Student: What surface does this 94-residue minibinder cover on its target, the flagellar protein FliT from Candidatus Accumulibacter?

The target sequence is: MSSLLPDLEKLLAISEAMLSAAGVADWEALASHEAERRAVAEQLPDLLNSGLSATAQERARILIEACLRCDARIHPLVLARQNELRVVLREARPGA

The starting binder is: SPAAEAAAAAAAVKKQIKAVEAEYDEVEAEYDEDEDDEDLREELESLRSERGNLVLKLLLIRLMAHYWSLEGAELYDEVPEEKKEEFVEKYGVQ

Here is the predicted structure of the unmutated complex.
């Protein structure tokens, strides 16, 4: 039986690893972490139920909000990388 | 579109939250008149729990929508050669 809080803690740890990877330009690690994060996140709606204590609900809220804050910092770094690739690929294949 | 689907789902959950909050206020007013009523106390606890669960659902909808915005963040080195034209079209890279 999966429980929501351990999976949310795992999701946050992956999100923090993604932010760290993006910060040092380790794009292969970022892609690997992103795939793992997506797999964990897709299970979360099914794990949500009405049996959580108020303390567990508050902890879950804190974890999800922390994930959102990490993602807000990751996203601009990824967009900047995509723009770098666009420049490199234009220079490698001009006019193609 | 995924963004439109997420917005619609979020709006539905927000409407449910408002309904639960309205019911909570109604029950709370009754409870204020009879603070020893254990059935009313249990109903208030149930409504708090339901509201908390709906808030979590709303936050998950926002998180999943945010993850969709990162979907196109693949590195070009990992694109199979036969797919590179599709990658260029999707991201405007050439």
């Amino acid at each position: 039986m999966s429980s929501l809080l351990p999976d949310l803690e795992k999701l946050l740890a992956i999100s923090e690893a993604m932010l760290s990877a993006a910060g040092v330009a380790d794009w292969e690690a970022l892609a690997s972490h992103e795939a793992e994060r997506r797999a964990v996140a897709e299970q979360l709606p099914d794990l949500l139920n009405s049996g959580l204590s108020a303390t567990a609900q508050e902890r879950a809220r804190i974890l999800i909000e922390a994930c959102l804050r990490c993602d807000a910092r990751i996203h601009p770094l990824v967009l900047a990388r995509q723009n770098e690739l666009r420049v490199v690929l234009r220079e490698a294949r001009p006019g193609a | 579109s995924p963004a439109a689907e997420a917005a619609a789902a979020a709006a539905a959950v927000k409407k449910q939250i408002k309904a639960v909050e309205a019911e909570y206020d109604e029950v709370e007013a009754e409870y204020d008149e009879d603070e020893d009523d254990e059935d009313l106390r249990e109903e208030l606890e149930s409504l708090r729990s339901e509201r908390g669960n709906l808030v979590l659902k709303l936050l998950l909808i926002r998180l999943m929508a945010h993850y969709w915005s990162l979907e196109g963040a693949e590195l070009y080195d990992e694109v199979p050669e036969e797919k590179k034209e599709e990658f260029v079209e999707k991201y405007g890279v050439q």

Tutor: A helical one. The binder's second helix lies along the target's nonpolar L44, L48, I64 and L68, with the target's Q57, R61, E65 and D71 alongside, and its third helix reaches target V78. All the structures and binding outcomes here are computer predictions, not measurements. We compare each mutant with the parent, the best design so far.

Student: Binder L63 rests against target L11, C67 and L68. What does L to K at position 63 do?

Tutor: Computed binding goes down sharply, and the binder has no reliable placement. Burying a charge among those nonpolar side chains is probably too costly.

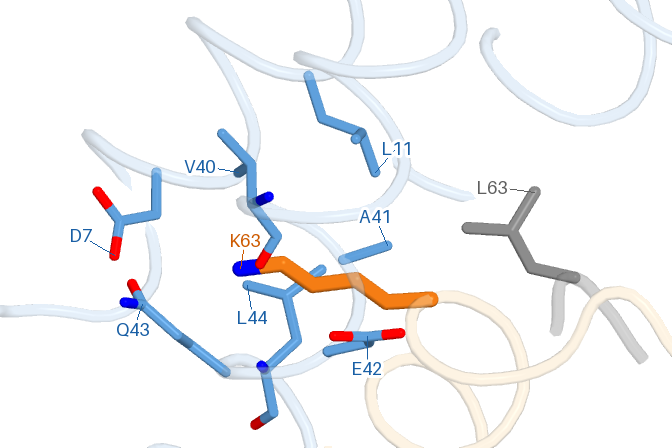
L to K at position 63 near target L11, A41 and L44, with the old side chain gray, the new one orange and target residues blue. Here and below, any dashes link polar atoms that lie close in one sampled model; some don't hold up in repeat predictions, and the text doesn't count them.

Student: And M to N at position 64? The methionine lies against target A41 and E42.

Tutor: This mutant ranks higher and becomes the parent. Asparagine only grazes target R38 and A41, so the contacts don't explain the gain.

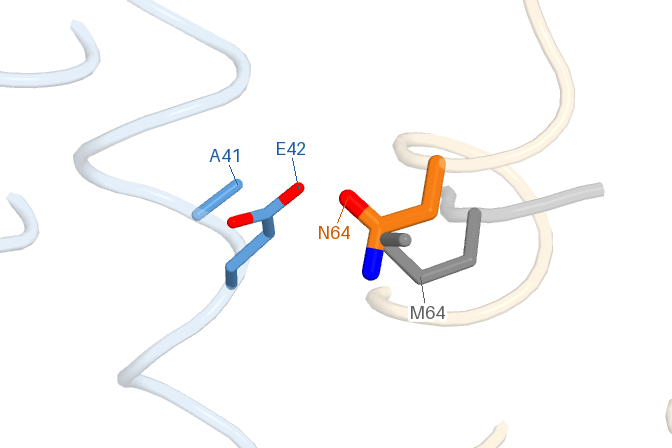
M to N at position 64, beside target A41 and E42.

Student: Take L to P at position 56 with L to D at position 59. Binder L56 touches target L48, Q57, A60 and R61, while L59 touches target R61, I64, E65 and L68.

Tutor: The pair comes out far behind in the prediction, with no dependable pose. Proline can disrupt a helix, and aspartate puts charge on a greasy patch, so either could be responsible.

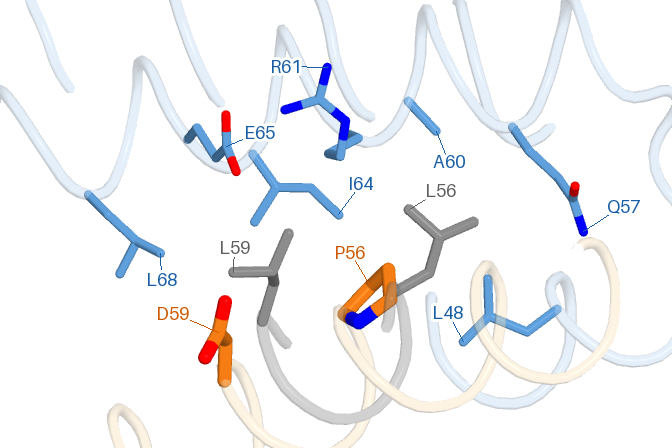
L to P at position 56 and L to D at position 59, with target L48, A60, I64 and L68.

Student: What about L to Y at position 58 with Y to F at position 91? The leucine has no lasting target contact, and the tyrosine meets target L85.

Tutor: The ranking holds level, so the parent stays. Position 58 still makes no steady contact, and the phenylalanine leans on target W27, perhaps trading one nonpolar contact for another.

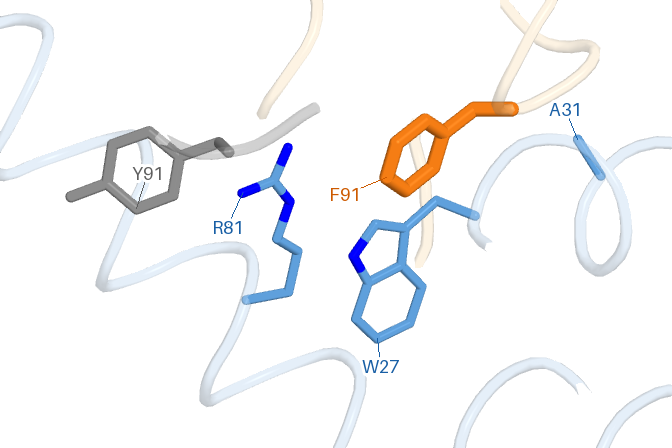
Y to F at position 91, with target W27, A31 and R81.

Student: Binder H66 sits against target D71 and hydrogen bonds to it. What happens with H to G at position 66?

Tutor: Computed binding is about the same. Glycine merely brushes target R38, which suggests the histidine's bond contributes little overall.

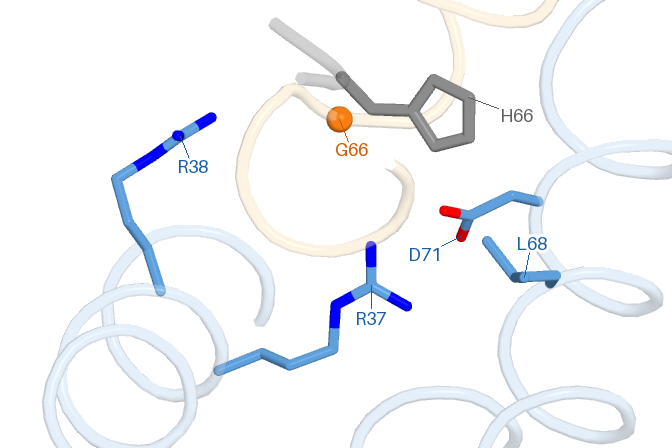
H to G at position 66, near target R38 and D71.

Student: How about L to E at position 59 alone, where leucine covers target R61, I64, E65 and L68?

Tutor: The modelled interaction gets much weaker, and the pose is uncertain. Glutamate probably suits the target's I64 and L68 poorly, and its E65 may repel the new charge.

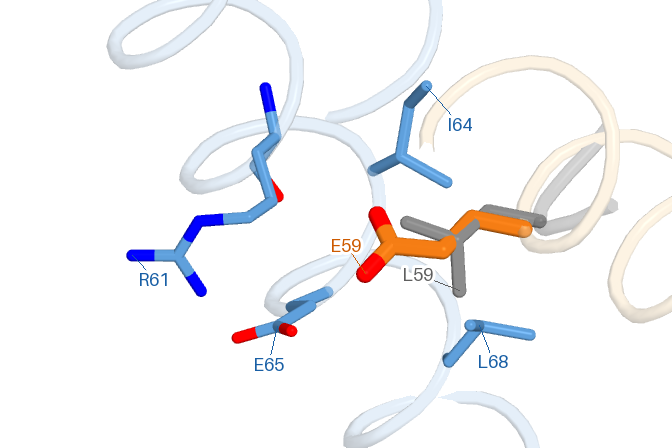
L to E at position 59, facing target R61, I64, E65 and L68.

Student: Suppose we combine L to G at position 56 with E to D at position 78. The leucine sits among target L48, Q57, A60 and R61, and the glutamate skims target L89 and R93.

Tutor: That ranks far lower, with no convincing placement. I suspect the glycine, which removes packing and favors a helix less, although the two mutations aren't separated.

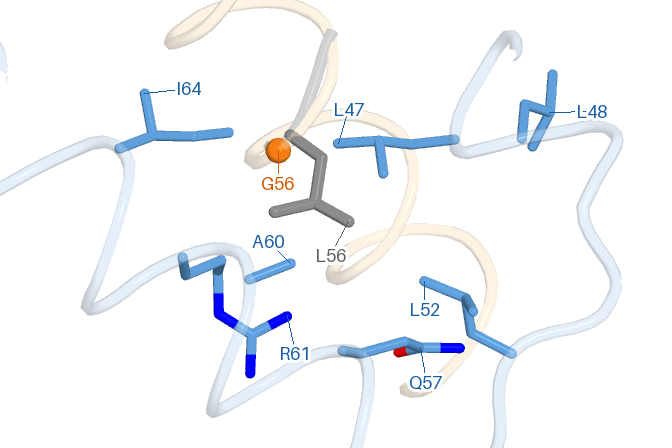
L to G at position 56, among target L48, Q57, A60 and R61.

Student: In the binder's loop, H66 bonds to target D71 and Y67 leans on target R38. What of H to T at position 66 with Y to R at position 67?

Tutor: Computed binding goes up, and both are carried forward. Threonine keeps the bond and packing with target D71. The arginine lies near the like charge of target R38, normally unfavorable, so these contacts leave the gain unexplained.

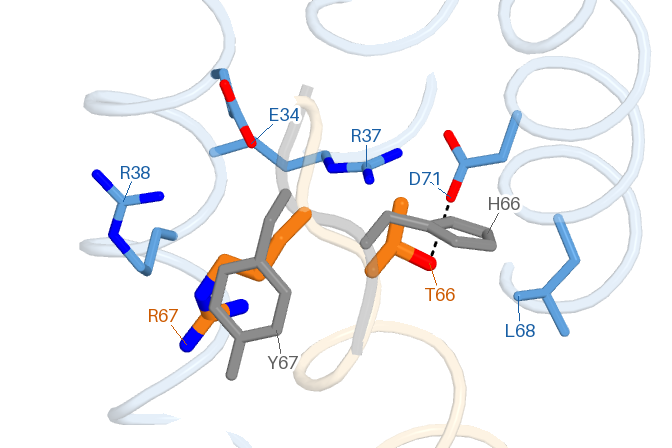
H to T at position 66 and Y to R at position 67, near target R38 and D71.

Student: Next is G to L at position 72 with E to K at position 89. The glycine just reaches target L85, and the glutamate has no steady partner on the target.

Tutor: This mutant comes out ahead in the prediction and is the new parent. Leucine nestles against target W27, V78, R81 and Q82, while lysine makes no lasting contact. Binder N64 and T66 gain backbone hydrogen bonds to target R38, though T66 lets go of target D71. Filling the space beside the glycine is the likeliest benefit, but neither mutation is tested alone.

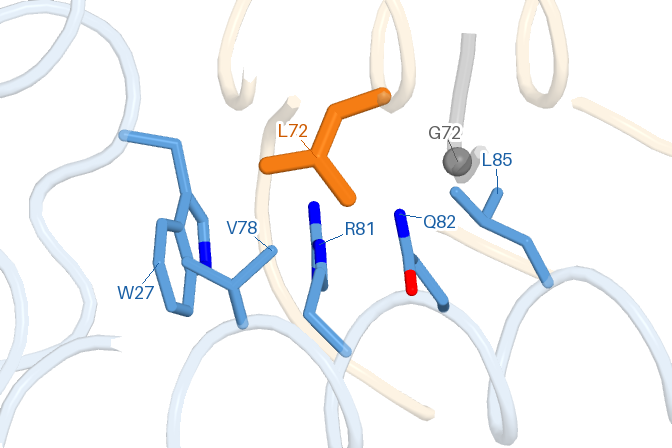
G to L at position 72, with target W27, V78, R81 and Q82.

Student: What about L to Y at position 59 with S to W at position 69? The leucine now touches target I64, E65 and L68, and the serine hydrogen bonds to target E34 and the backbone of A31.

Tutor: The modelled interaction gets far weaker. Tyrosine keeps the same neighbors, while tryptophan lies on target L30 and E34 without the serine's bonds. The backbone bonds to target R38 also go. Either bulky ring might disturb the fit.

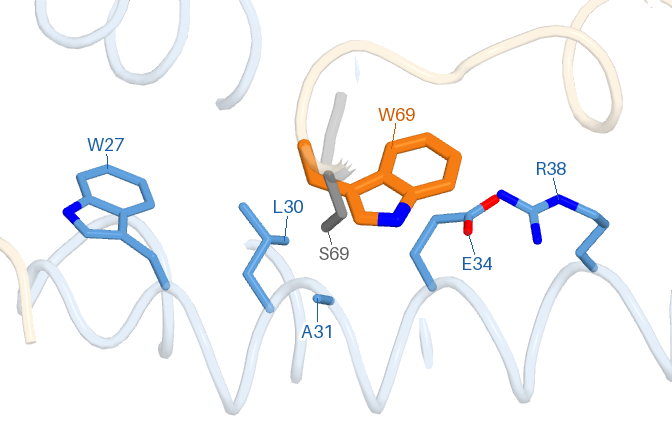
S to W at position 69, near target L30, A31 and E34.

Student: Binder K83 rests on target A92. How does K to W at position 83 fare?

Tutor: It ranks lower. Tryptophan still touches target A92, but binder E71 and L72 lose contacts with target Q82 as others form elsewhere. The larger side chain may shift how the binder sits.

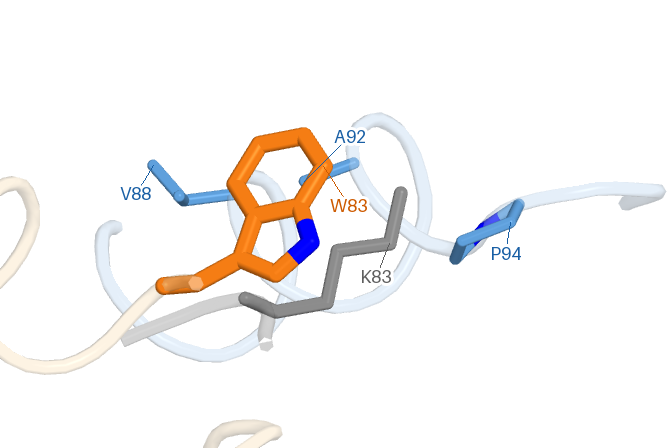
K to W at position 83, beside target V88, A92 and P94.

Student: And Q to N at position 94, where glutamine hydrogen bonds to target R81?

Tutor: The prediction hardly moves. Asparagine loses that bond and only brushes target W27, R81 and L85. A bond at the chain's tip may be worth little.

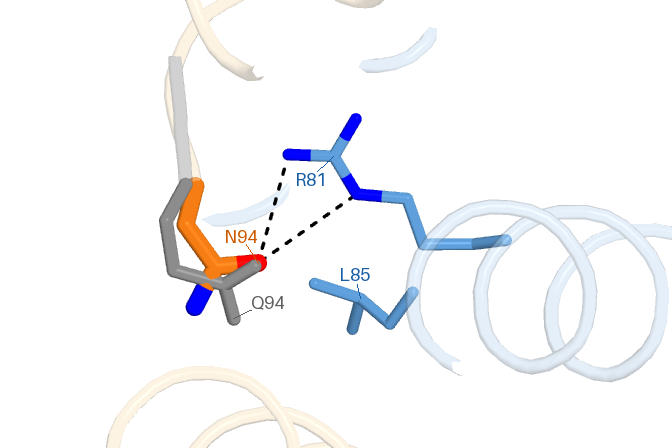
Q to N at position 94, with target R81 and L85.

Student: Binder N53 hydrogen bonds to target Q57 and the backbone of target L48. What follows from N to E at position 53?

Tutor: It ranks alongside the parent. Both bonds give way to light contacts, and binder L63 gains a backbone bond to target R37. Water may satisfy these polar groups about as well as they satisfy each other.

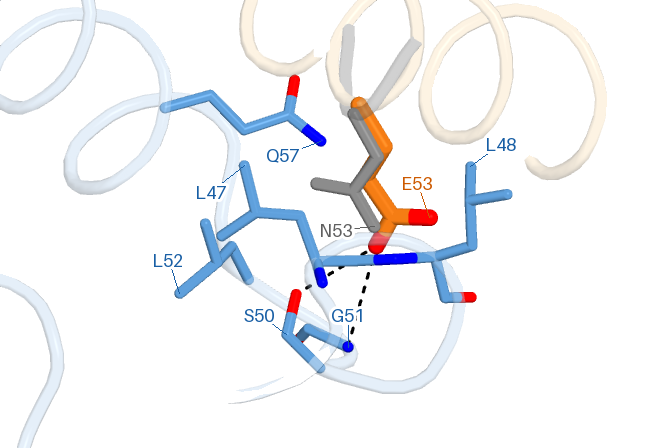
N to E at position 53, near target L48, L52 and Q57.

Student: Then V to N at position 93? The valine's backbone bonds to target R81.

Tutor: Computed binding stays level. The bond survives, presumably because it doesn't depend on the side chain.

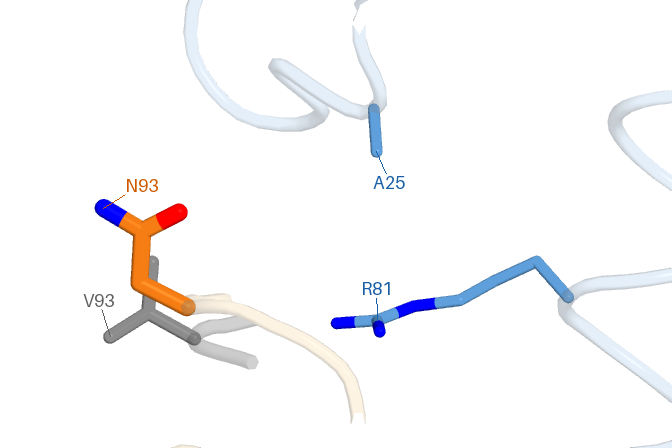
V to N at position 93, with target A25 and R81.

Student: Consider L to V at position 72 with F to I at position 87. The leucine contacts target W27, V78, R81 and Q82, and the phenylalanine covers target R81, E84, L85 and V88.

Tutor: Computed binding goes down. Valine keeps only target R81, and isoleucine only target L85 and V88. The smaller side chains probably leave gaps, though this pair alone can't show which matters more.

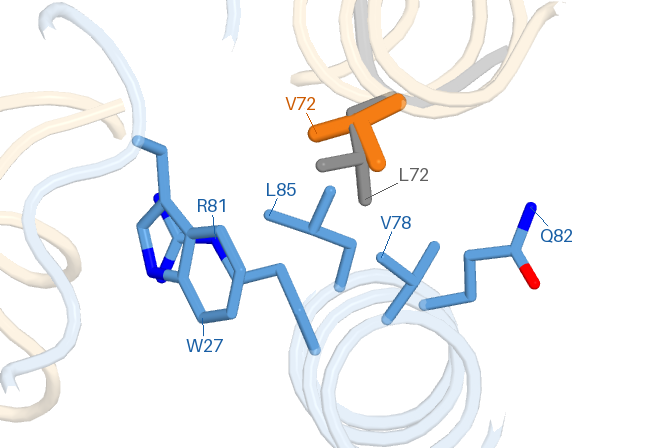
L to V at position 72, among target W27, V78, R81 and Q82.

Student: What does L to I at position 56 do, with leucine lying against target L48, Q57, A60 and R61?

Tutor: The modelled interaction is essentially unchanged. Isoleucine retains target L48, Q57 and A60, so a nonpolar side chain of similar size seems sufficient.

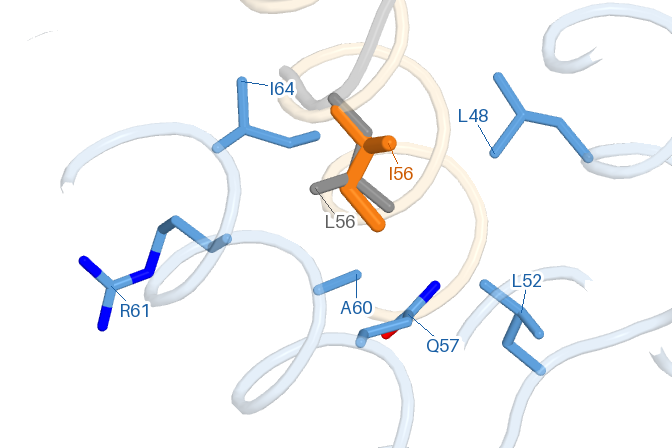
L to I at position 56, with target L48, Q57, A60 and R61.

Student: How about G to N at position 52 with N to I at position 64? The glycine grazes target Q57, and the parent's N64 makes a backbone bond to target R38.

Tutor: They roughly tie with the parent. The new asparagine bonds to target Q57, and isoleucine lies against target A41 and E42, as methionine does in the starting design. Gains and losses may cancel, so we can't conclude that position 64 must be polar.

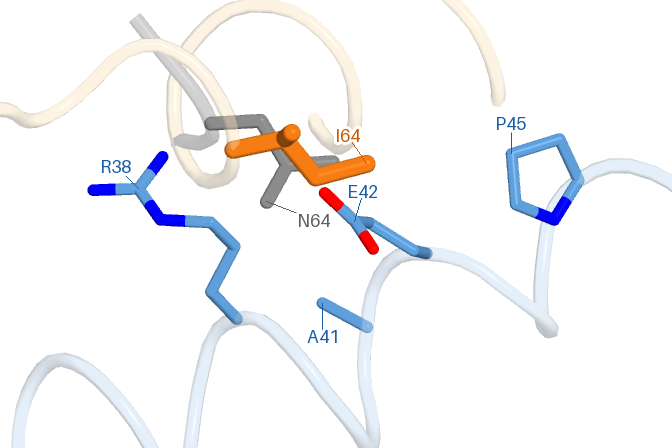
N to I at position 64, near target R38, A41 and E42.

Student: And G to K at position 52 with F to I at position 87? Again the glycine skims target Q57, and the ring spans target R81, E84, L85 and V88.

Tutor: The ranking is much the same. Lysine settles against target Q57, and isoleucine holds target L85 and V88. Unless lysine masks a loss, the ring is dispensable, which points to the valine at position 72 as the cause of that earlier drop.

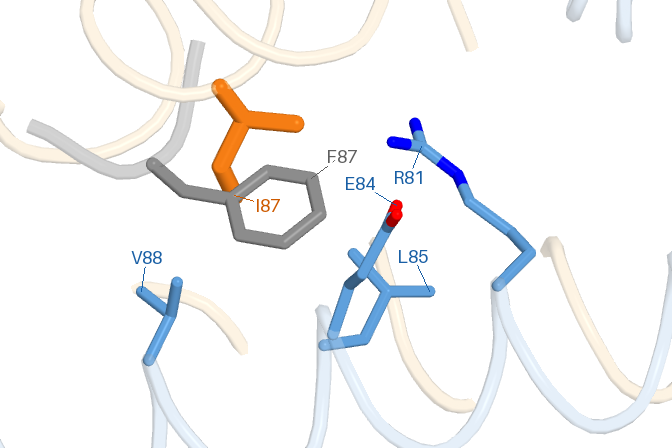
F to I at position 87, beside target R81, E84, L85 and V88.

Student: What if F to I at position 87 comes with L to A at position 59? The ring has those same neighbors, and the leucine touches target I64, E65 and L68.

Tutor: That mutant comes out far behind in the prediction. Alanine scarcely reaches target I64, while isoleucine again holds target L85 and V88. Since the previous mutant tolerates that isoleucine, lost packing at position 59 is the likely cause.

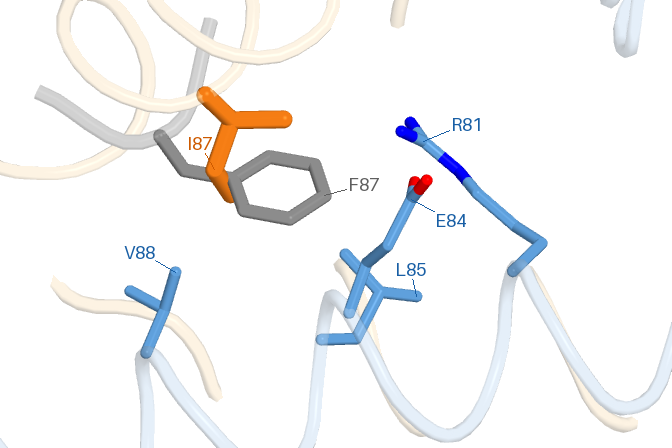
F to I at position 87, shown with target R81, E84, L85 and V88.

Student: Which design is best overall?

Tutor: The one carrying M to N at position 64, H to T at position 66, Y to R at position 67, G to L at position 72 and E to K at position 89. It ranks far higher than the start, and its interface is predicted with confidence.

Its sequence is: SPAAEAAAAAAAVKKQIKAVEAEYDEVEAEYDEDEDDEDLREELESLRSERGNLVLKLLLIRLNATRWSLELAELYDEVPEEKKEEFVKKYGVQ

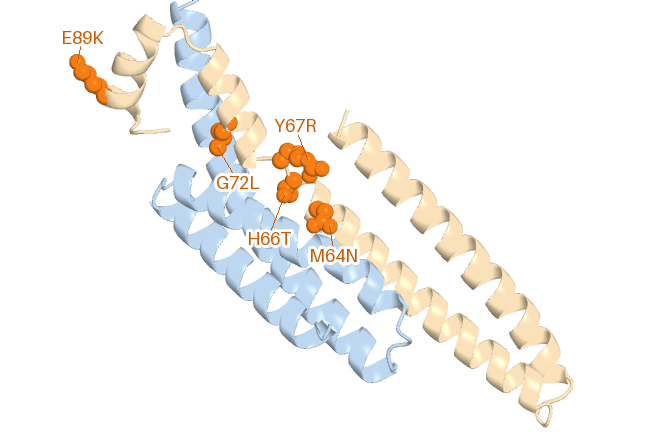
The whole final complex, with the target pale blue, the binder pale orange and side chains that differ from the start as orange spheres.

Student: So what does this target want from a binder?

Tutor: The predictions favor medium-sized nonpolar side chains at binder positions 56, 59 and 63, against the target's L48, A60, I64 and L68. Leucine suits all three, and isoleucine also serves at 56. They appear to favor leucine at binder position 72 too, reaching target W27 and V78. Between these patches, binder W68 packs against target M18, I74 and H75, though no mutant tests it, and binder S69 bonds to target E34.

Near target R38, they favor binder N64 over methionine, and T66 with R67 as a pair, for unclear reasons. Side-chain hydrogen bonds from binder positions 53, 66 and 94 seem optional. They argue against glutamate at 59, lysine at 63 and tryptophan at 83. With less certainty, because the mutations come in pairs, they also disfavor proline or glycine at 56, alanine or aspartate at 59, valine at 72, and bulky rings at 59 and 69 together.